A lone cysteine sits in a loop at the edge of this binding site, next to where the binder's tail comes to rest. The target is an L,D-transpeptidase from Pseudonocardiales, and the binder is a 70-residue miniprotein.

Target sequence: MGGSRALRSTQLNGQRTNGRHRVAIVPGGALALSAALGAYFAAPAFAYTGSLKGTPCTTSARACVDLDDQRAWLAKDGKIIGGPVPISSGGQGKETPLGTFHVLYKDKDHASNEFPLPNGQPAPMPNSVFFEPGGIAFHTGSLRAQSSGCIHLANAAASRFFSHLSVGDGVQVVR

Starting binder: QNLFDDDDEDEAEFQRIVRLIQLQLEEEADKAERKEIKRELRKALREYEKGKKSGKGLKRFKRQLFRARA

A model of the two together, with the target as the first chain:
């Protein structure tokens, strides 16, 4: 009984132990079927999700945003590596959403067609890091007024966030 | 995007963004928020399909998904 033609061969690596327990099954070149019923596990390295100390976020955050205190941090490996920095965020009726997000897209020279400059040109959003479907991002912007939902950072902080955050990184927005 | 293999790079980026949105859906506990994420993704997927044959699918997808609220 061959495998399905659409099925790529399963590549099993040499991970045969998980520390103290042996769950040893390694399919040979032709085993796919009967021998594959055995269980083989690489022991996962469990990352403990805990508090990112000094912030309202967990250690899963690469960026942490505190909407109540209007501050944000950068983190790596459960440690603060930047911040706190001041922010502004969405105003009444345009609130920045709470939750756990991932960086989806970065655009250093993004511009908003929905909020053009008075001369009709798209408004600059330098250092944009998008993390919410529908258009919420970190970007360079004024801290003197509430936004339409994005998280404004002063330019130096926005540049650091842009440089540090990668697509896929966790972003937490909390109260 | 004007390089050789632009279609392959576009497809990889498209799939990466979709996968991340799907991950966010799996992590989101609020039913109303999941519905909104699905609605936004569906709108962006329609834009992708409109531009696919002309090579503008990813551009249209991103324009819809990242409309920027400022």

All structures and binding outcomes here are computed predictions, and none has been measured.

The binder's first helix lies across the target strand carrying F101, H102 and L104, and its second passes the target's P133. Its third leads into a tail, residues 66 to 70, that runs toward the target's S148 and that cysteine, C150.

## Trial 1: L20R, E33R, K62E, R67F

For this binder, L20R, E33R, K62E and R67F together are predicted to hinder binding severely. No reliable pose emerges, so only the old contacts offer clues. The binder's L20 nestles against the target's H102, L104 and G168, a largely nonpolar patch that probably suits arginine poorly. Phenylalanine also cannot keep R67's salt bridge to the target's E114. Either could matter, as could the charge reversals at 33 and 62.

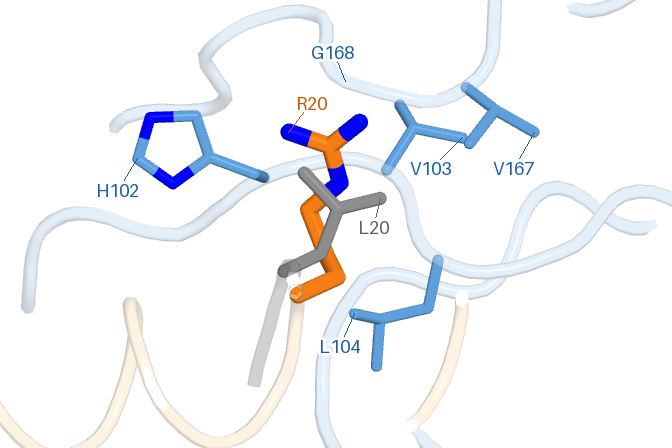
L20R near the target's H102, L104 and G168, with the old side chain gray, the new one orange and target residues blue. Throughout, dashed lines are the polar contacts of just the one model drawn; the text counts only contacts that most of the models share.

## Trial 2: Q24N

With Q24N, predicted binding improves. Glutamine at this first-helix position simply rests against the target's F101. Asparagine, one carbon shorter, keeps that contact and hydrogen-bonds to the backbone of the target's H102 and F131. The shorter reach seems to put the amide just where those backbone groups can use it. Elsewhere, the binder's I37 now touches the target's P133. Q24N is carried forward.

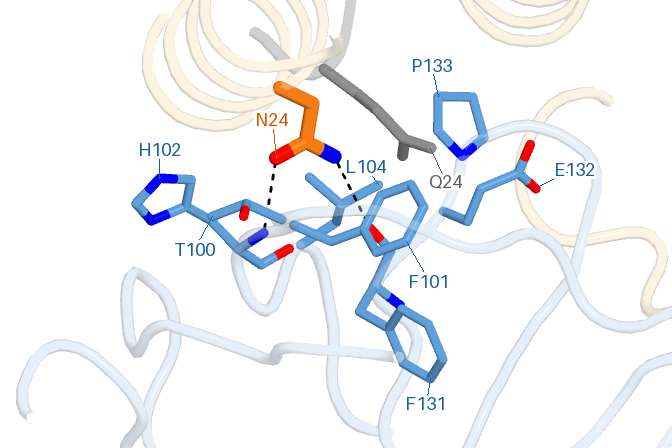
Q24N with the target's F101, H102 and F131.

## Trial 3: F4Y, D8M, I37M, R67W

Next come F4Y, D8M, I37M and R67W, and modelled binding deteriorates relative to the best design so far. Binder positions 4 and 8 make no lasting contact, while M37 touches the target's E132 as well as P133. In the tail, tryptophan lies against the target's E114 and G134 and hydrogen-bonds to the G134 backbone, but gives up the salt bridge to E114. That lost charge pair is a plausible cause, though it is not tested alone.

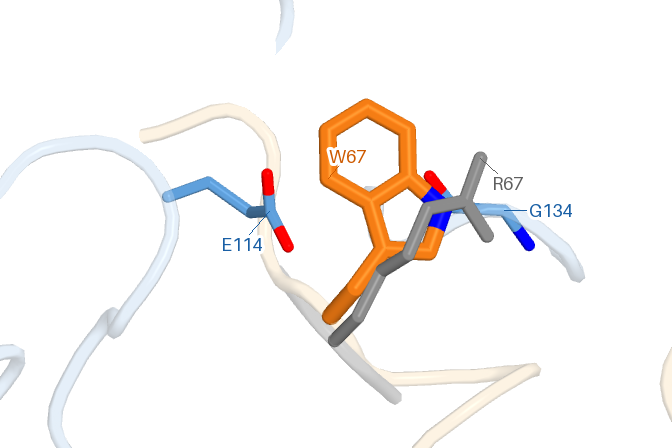
R67W beside the target's E114 and G134.

## Trial 4: R69K

With R69K, computed binding comes out about equal to that of the best design so far. Lysine drops the arginine side chain's hydrogen bonds to the backbone of the target's K94 and S148. It still lies along the target's I136 and S148, and its own backbone stays bonded to G135 and S148. Those shared contacts seem to matter more than arginine's tip. The edit is not adopted here.

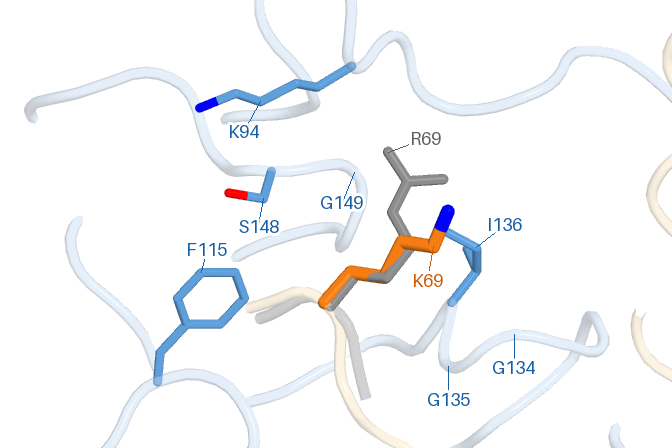
R69K among the target's K94, G135, I136 and S148.

## Trial 5: E28A, L45V, K52R, L65F

With E28A, L45V, K52R and L65F in place, the binder is predicted to fall far behind the best design so far. Its positions 45 and 52 are off the interface, and E28 only grazes the target. L65, ending the third helix, touches the target's P133 and forms backbone hydrogen bonds with G134 and G135. Phenylalanine keeps the P133 contact but loses those bonds, and the binder's I21 and E40 also come away from P133. The bulkier ring may be wedging this region apart.

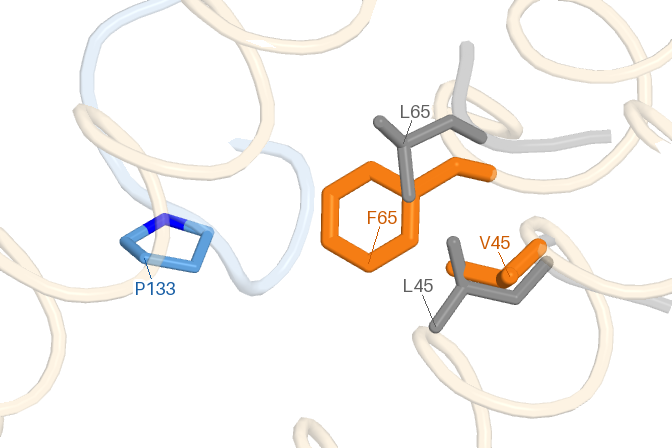
L65F and L45V with the target's P133, the old binder overlaid on the new pose.

## Trial 6: F4T

If F4T is made, the binder is expected to bind about equally well. Neither the large aromatic ring nor the small polar threonine holds a contact with the target from this early part of the first helix. F4 stays.

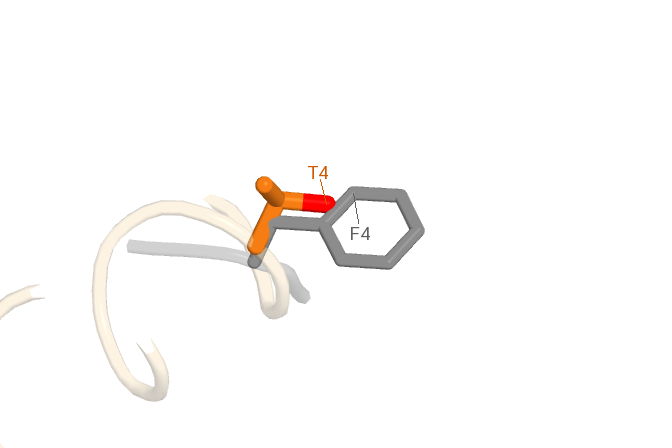
F4T, with the old binder overlaid on the new pose and no target residue near enough to draw.

## Trial 7: F4Y, E13D, E33Q, F66K

For this binder, F4Y, E13D, E33Q and F66K hinder predicted binding badly. The first two are peripheral, and Q33 gains a hydrogen bond to the target's E132. F66, at the start of the tail, fits against the target's L104, Y105 and F130. Lysine abandons L104 and F130 and forms a salt bridge with the target's D107, while the neighbouring L65 loses its backbone bonds to G134 and G135. A surface charge pair probably cannot replace a ring seated among hydrophobic residues.

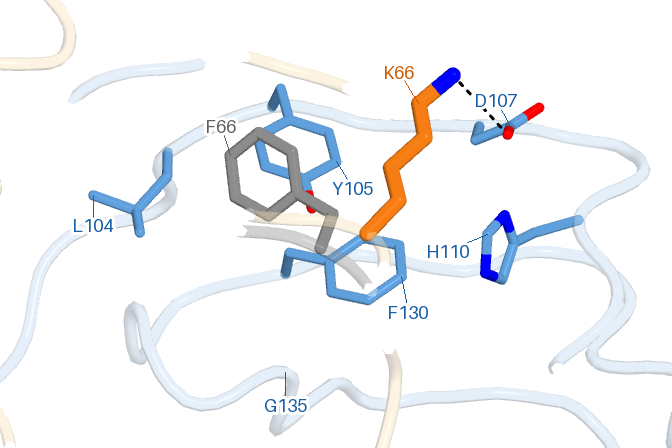
F66K with the target's L104, Y105, D107 and F130.

## Trial 8: E13D, R19F, E40I, K62E

With E13D, R19F, E40I and K62E, modelled binding weakens sharply. D13 and F19 make no lasting contact. On the second helix, isoleucine at 40 keeps glutamate's contact with the target's P133 but not G134, and E62 touches the target's Y105 as lysine did. The binder's E28 also ends up near the target's E132, an unfavourable pairing of like charges. These modest changes do not fully explain so large a drop.

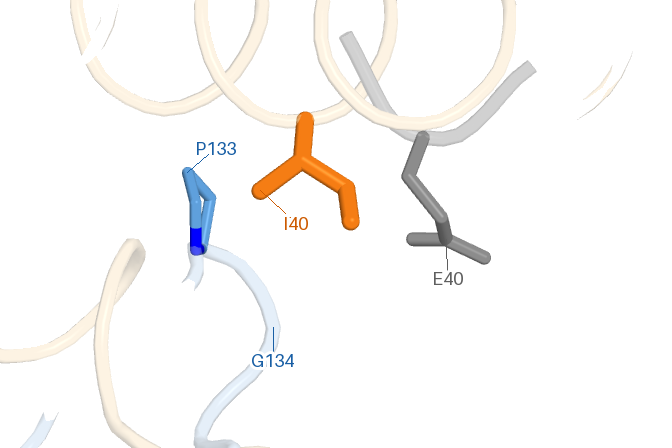
E40I next to the target's P133 and G134.

## Trial 9: F4Y, L45Y, A68R, R69Y

Here the edits are F4Y, L45Y, A68R and R69Y, and predicted binding deteriorates against the best design so far. Y4 and Y45 stay clear of the target. The small A68 tucks in among the target's S112, M125 and F130, whereas arginine leaves them for G134. Y69 still touches the target's I136 but loses the hydrogen bonds to K94, G135 and S148, and the whole pose shifts. The tail appears unable to take this pair of side chains in its original seat.

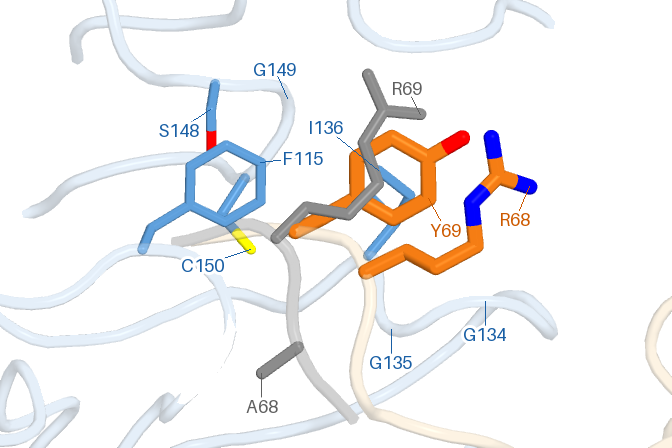
R69Y and A68R with the target's G134, G135, I136 and S148.

## Trial 10: D7I

With D7I, computed binding comes out roughly level with the best design so far. This first-helix position is away from the interface, so the new hydrophobic side chain has no target surface to cover. D7 stays.

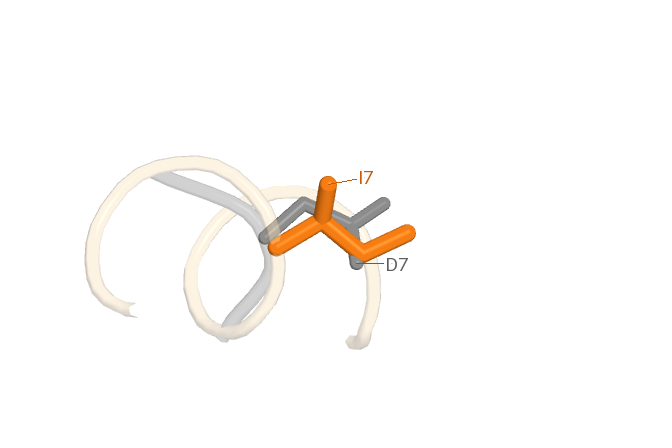
D7I, with the old binder overlaid on the new pose and no target residue within drawing range.

## Trial 11: E28Q, I37M, K62I, R69K

With E28Q, I37M, K62I and R69K in place, the binder is predicted to outbind the best design so far. In the loop after the first helix, E28 only brushes the target, but neutral glutamine hydrogen-bonds to the backbone of the target's L98. M37 extends its contact from the target's P133 to E132, and I62 offers a nonpolar side chain to the ring of the target's Y105. K69 keeps its backbone bonds, and the binder's A70 gains contact with the target's F115.

R69K was neutral alone, which points toward the other edits or their combination, but none can be singled out. All four are carried forward.

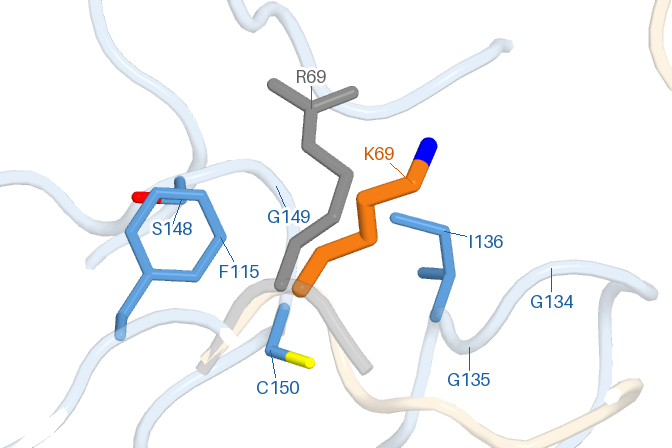
R69K beside the target's G135, I136 and S148.

## Trial 12: E33Q

If E33Q is made, the binder is expected to bind about as well as before. Both side chains touch the target's P97 from the second helix, and glutamine removes a negative charge near the target's E132. That repulsion apparently costs little, perhaps because water screens it. E33 stays.

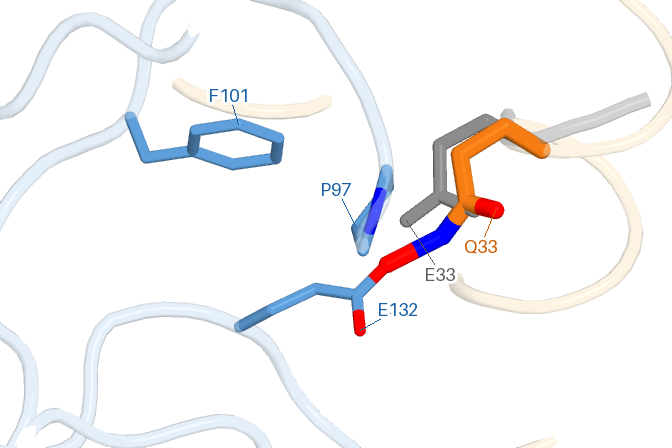
E33Q near the target's P97 and E132.

## Trial 13: Q15H, E49Y, F66I, A70R

For this binder, Q15H, E49Y, F66I and A70R are predicted to hinder binding drastically. The complex has no dependable pose. Q15 and E49 were off the interface, so suspicion falls on the tail. Isoleucine may fill F66's place against the target's L104, Y105 and F130 poorly, and arginine may be too large for A70's spot by the target's F115 and S148.

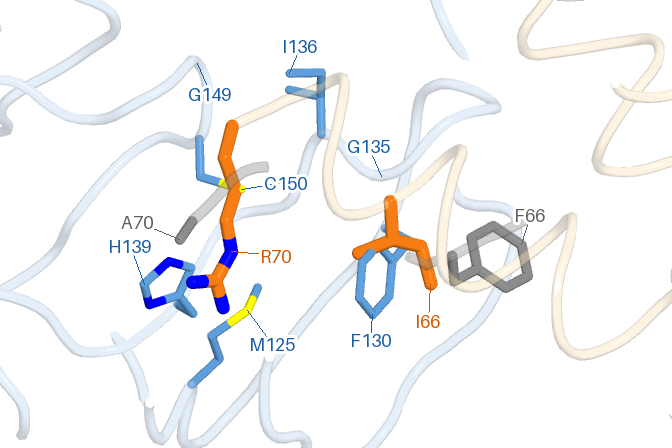
A70R and F66I near the target's M125, F130 and C150, the variant overlaid on the earlier design's pose.

## Trial 14: E33D, E36M, R42Q, A70T

With E33D, E36M, R42Q and A70T, modelled binding holds steady. D33 only skims the target's P97, and positions 36 and 42 remain out of contact. T70 trades alanine's contact with the target's F115 for extra hydrogen bonding to S148, while the binder's A68 slips off the target's F130 and its E27 loses a hydrogen bond to H102. Gains and losses may cancel, and none of the edits is kept.

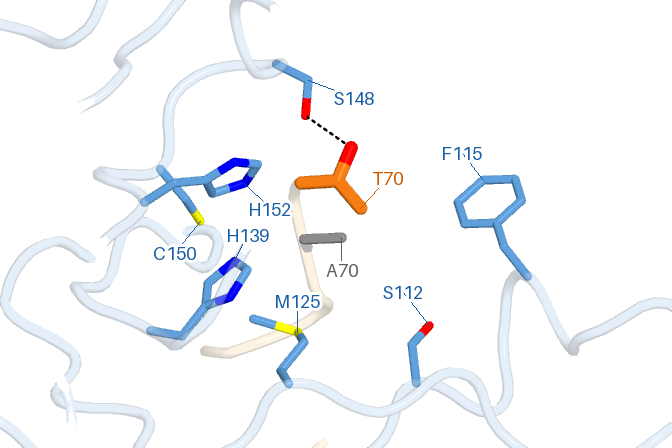
A70T among the target's F115, S148 and C150.

## Trial 15: K52R

After K52R, predicted binding is essentially unchanged from the best design so far. The swap preserves a positive charge on the second helix, where neither side chain has a lasting partner on the target. K52 stays.

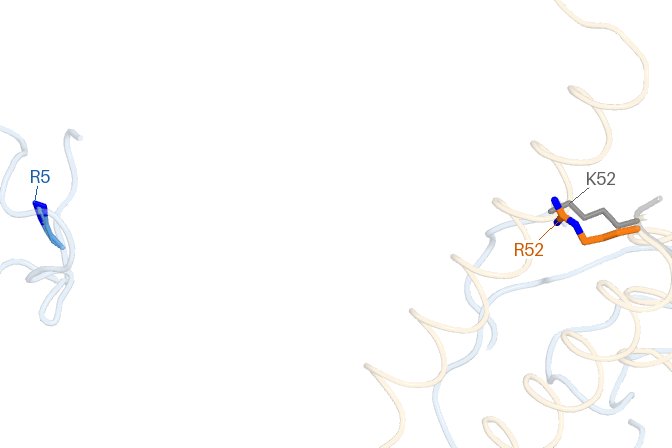
K52R with the target's R5.

## Trial 16: E27Y

With E27Y, computed binding comes out about the same as for the best design so far. At the end of the first helix, glutamate touches the target's T100 and hydrogen-bonds to H102. Tyrosine lies against both but drops the bond, while the binder's N24 picks one up with H102. This looks like an even exchange, and E27 stays.

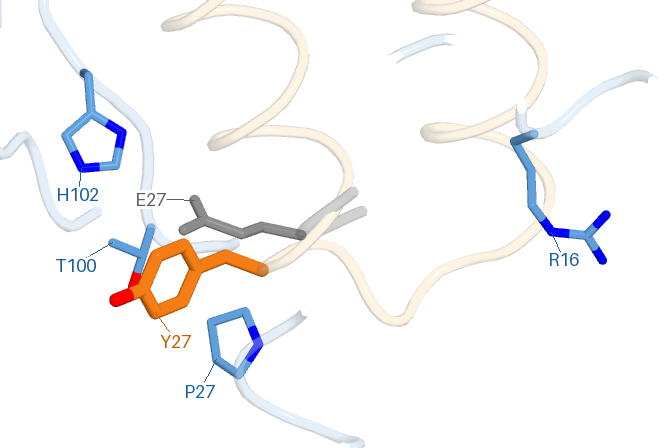
E27Y with the target's T100 and H102.

## Trial 17: A70S

With A70S in place, the binder is predicted to match the best design so far. Serine loses contact with the target's F115 but keeps the backbone hydrogen bond to S148. As with threonine, a small residue that preserves this bond seems sufficient. A70 stays.

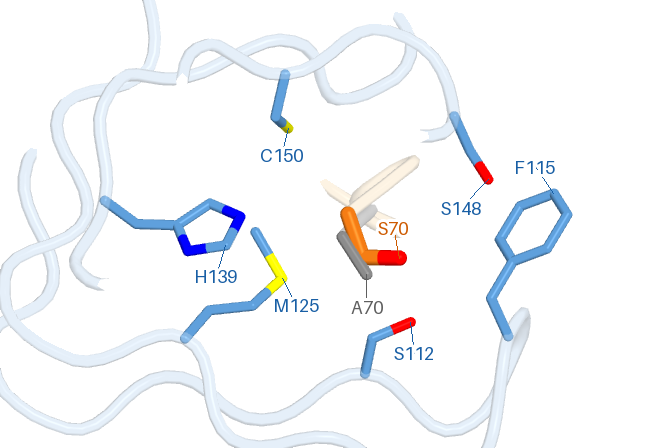
A70S near the target's F115, S148 and C150.

## What this target wants

The best design overall comes from trial 11 and carries Q24N, E28Q, I37M, K62I and R69K. Its modelled interface is confident, and its predicted binding is far better than the starting binder's.

Final binder: QNLFDDDDEDEAEFQRIVRLIQLNLEEQADKAERKEMKRELRKALREYEKGKKSGKGLKRFIRQLFRAKA

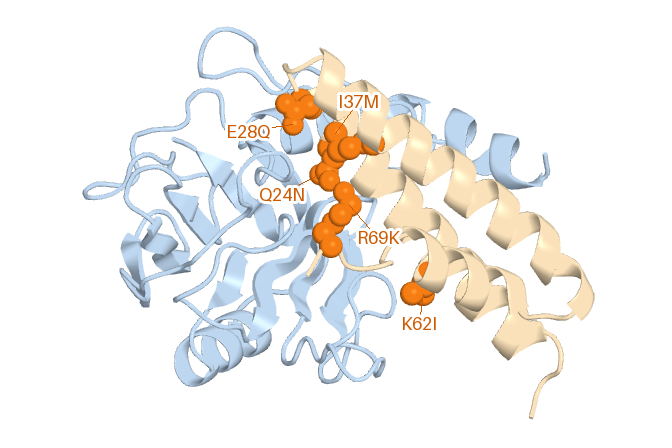
The final complex, with the target pale blue, the binder pale orange and side chains that differ from the start as orange spheres.

On the binder's first helix, the predictions favor hydrophobic residues at 20, 21 and 23 over the target's H102 and L104. They favor asparagine at 24 to reach the backbone of the target's H102 and F131, the only gain traced to a single edit. Glutamine at 28, methionine at 37 and isoleucine at 62 are favored as a group, alongside lysine at 69.

Around the tail, they favor preserving backbone hydrogen bonds to the target's G134, G135 and S148. That goes with leucine at 65, phenylalanine at 66 against the target's L104, Y105 and F130, arginine at 67 opposite E114, alanine at 68, lysine or arginine at 69, and a small residue at 70.

They argue against charge at 20 or 66, glutamate at 62, an aromatic in place of R67, and extra bulk at 65, 68 or 70, though each of these warnings comes from edits made in combination. Single swaps at 4, 7, 27, 33 and 52 leave predicted binding about where it was.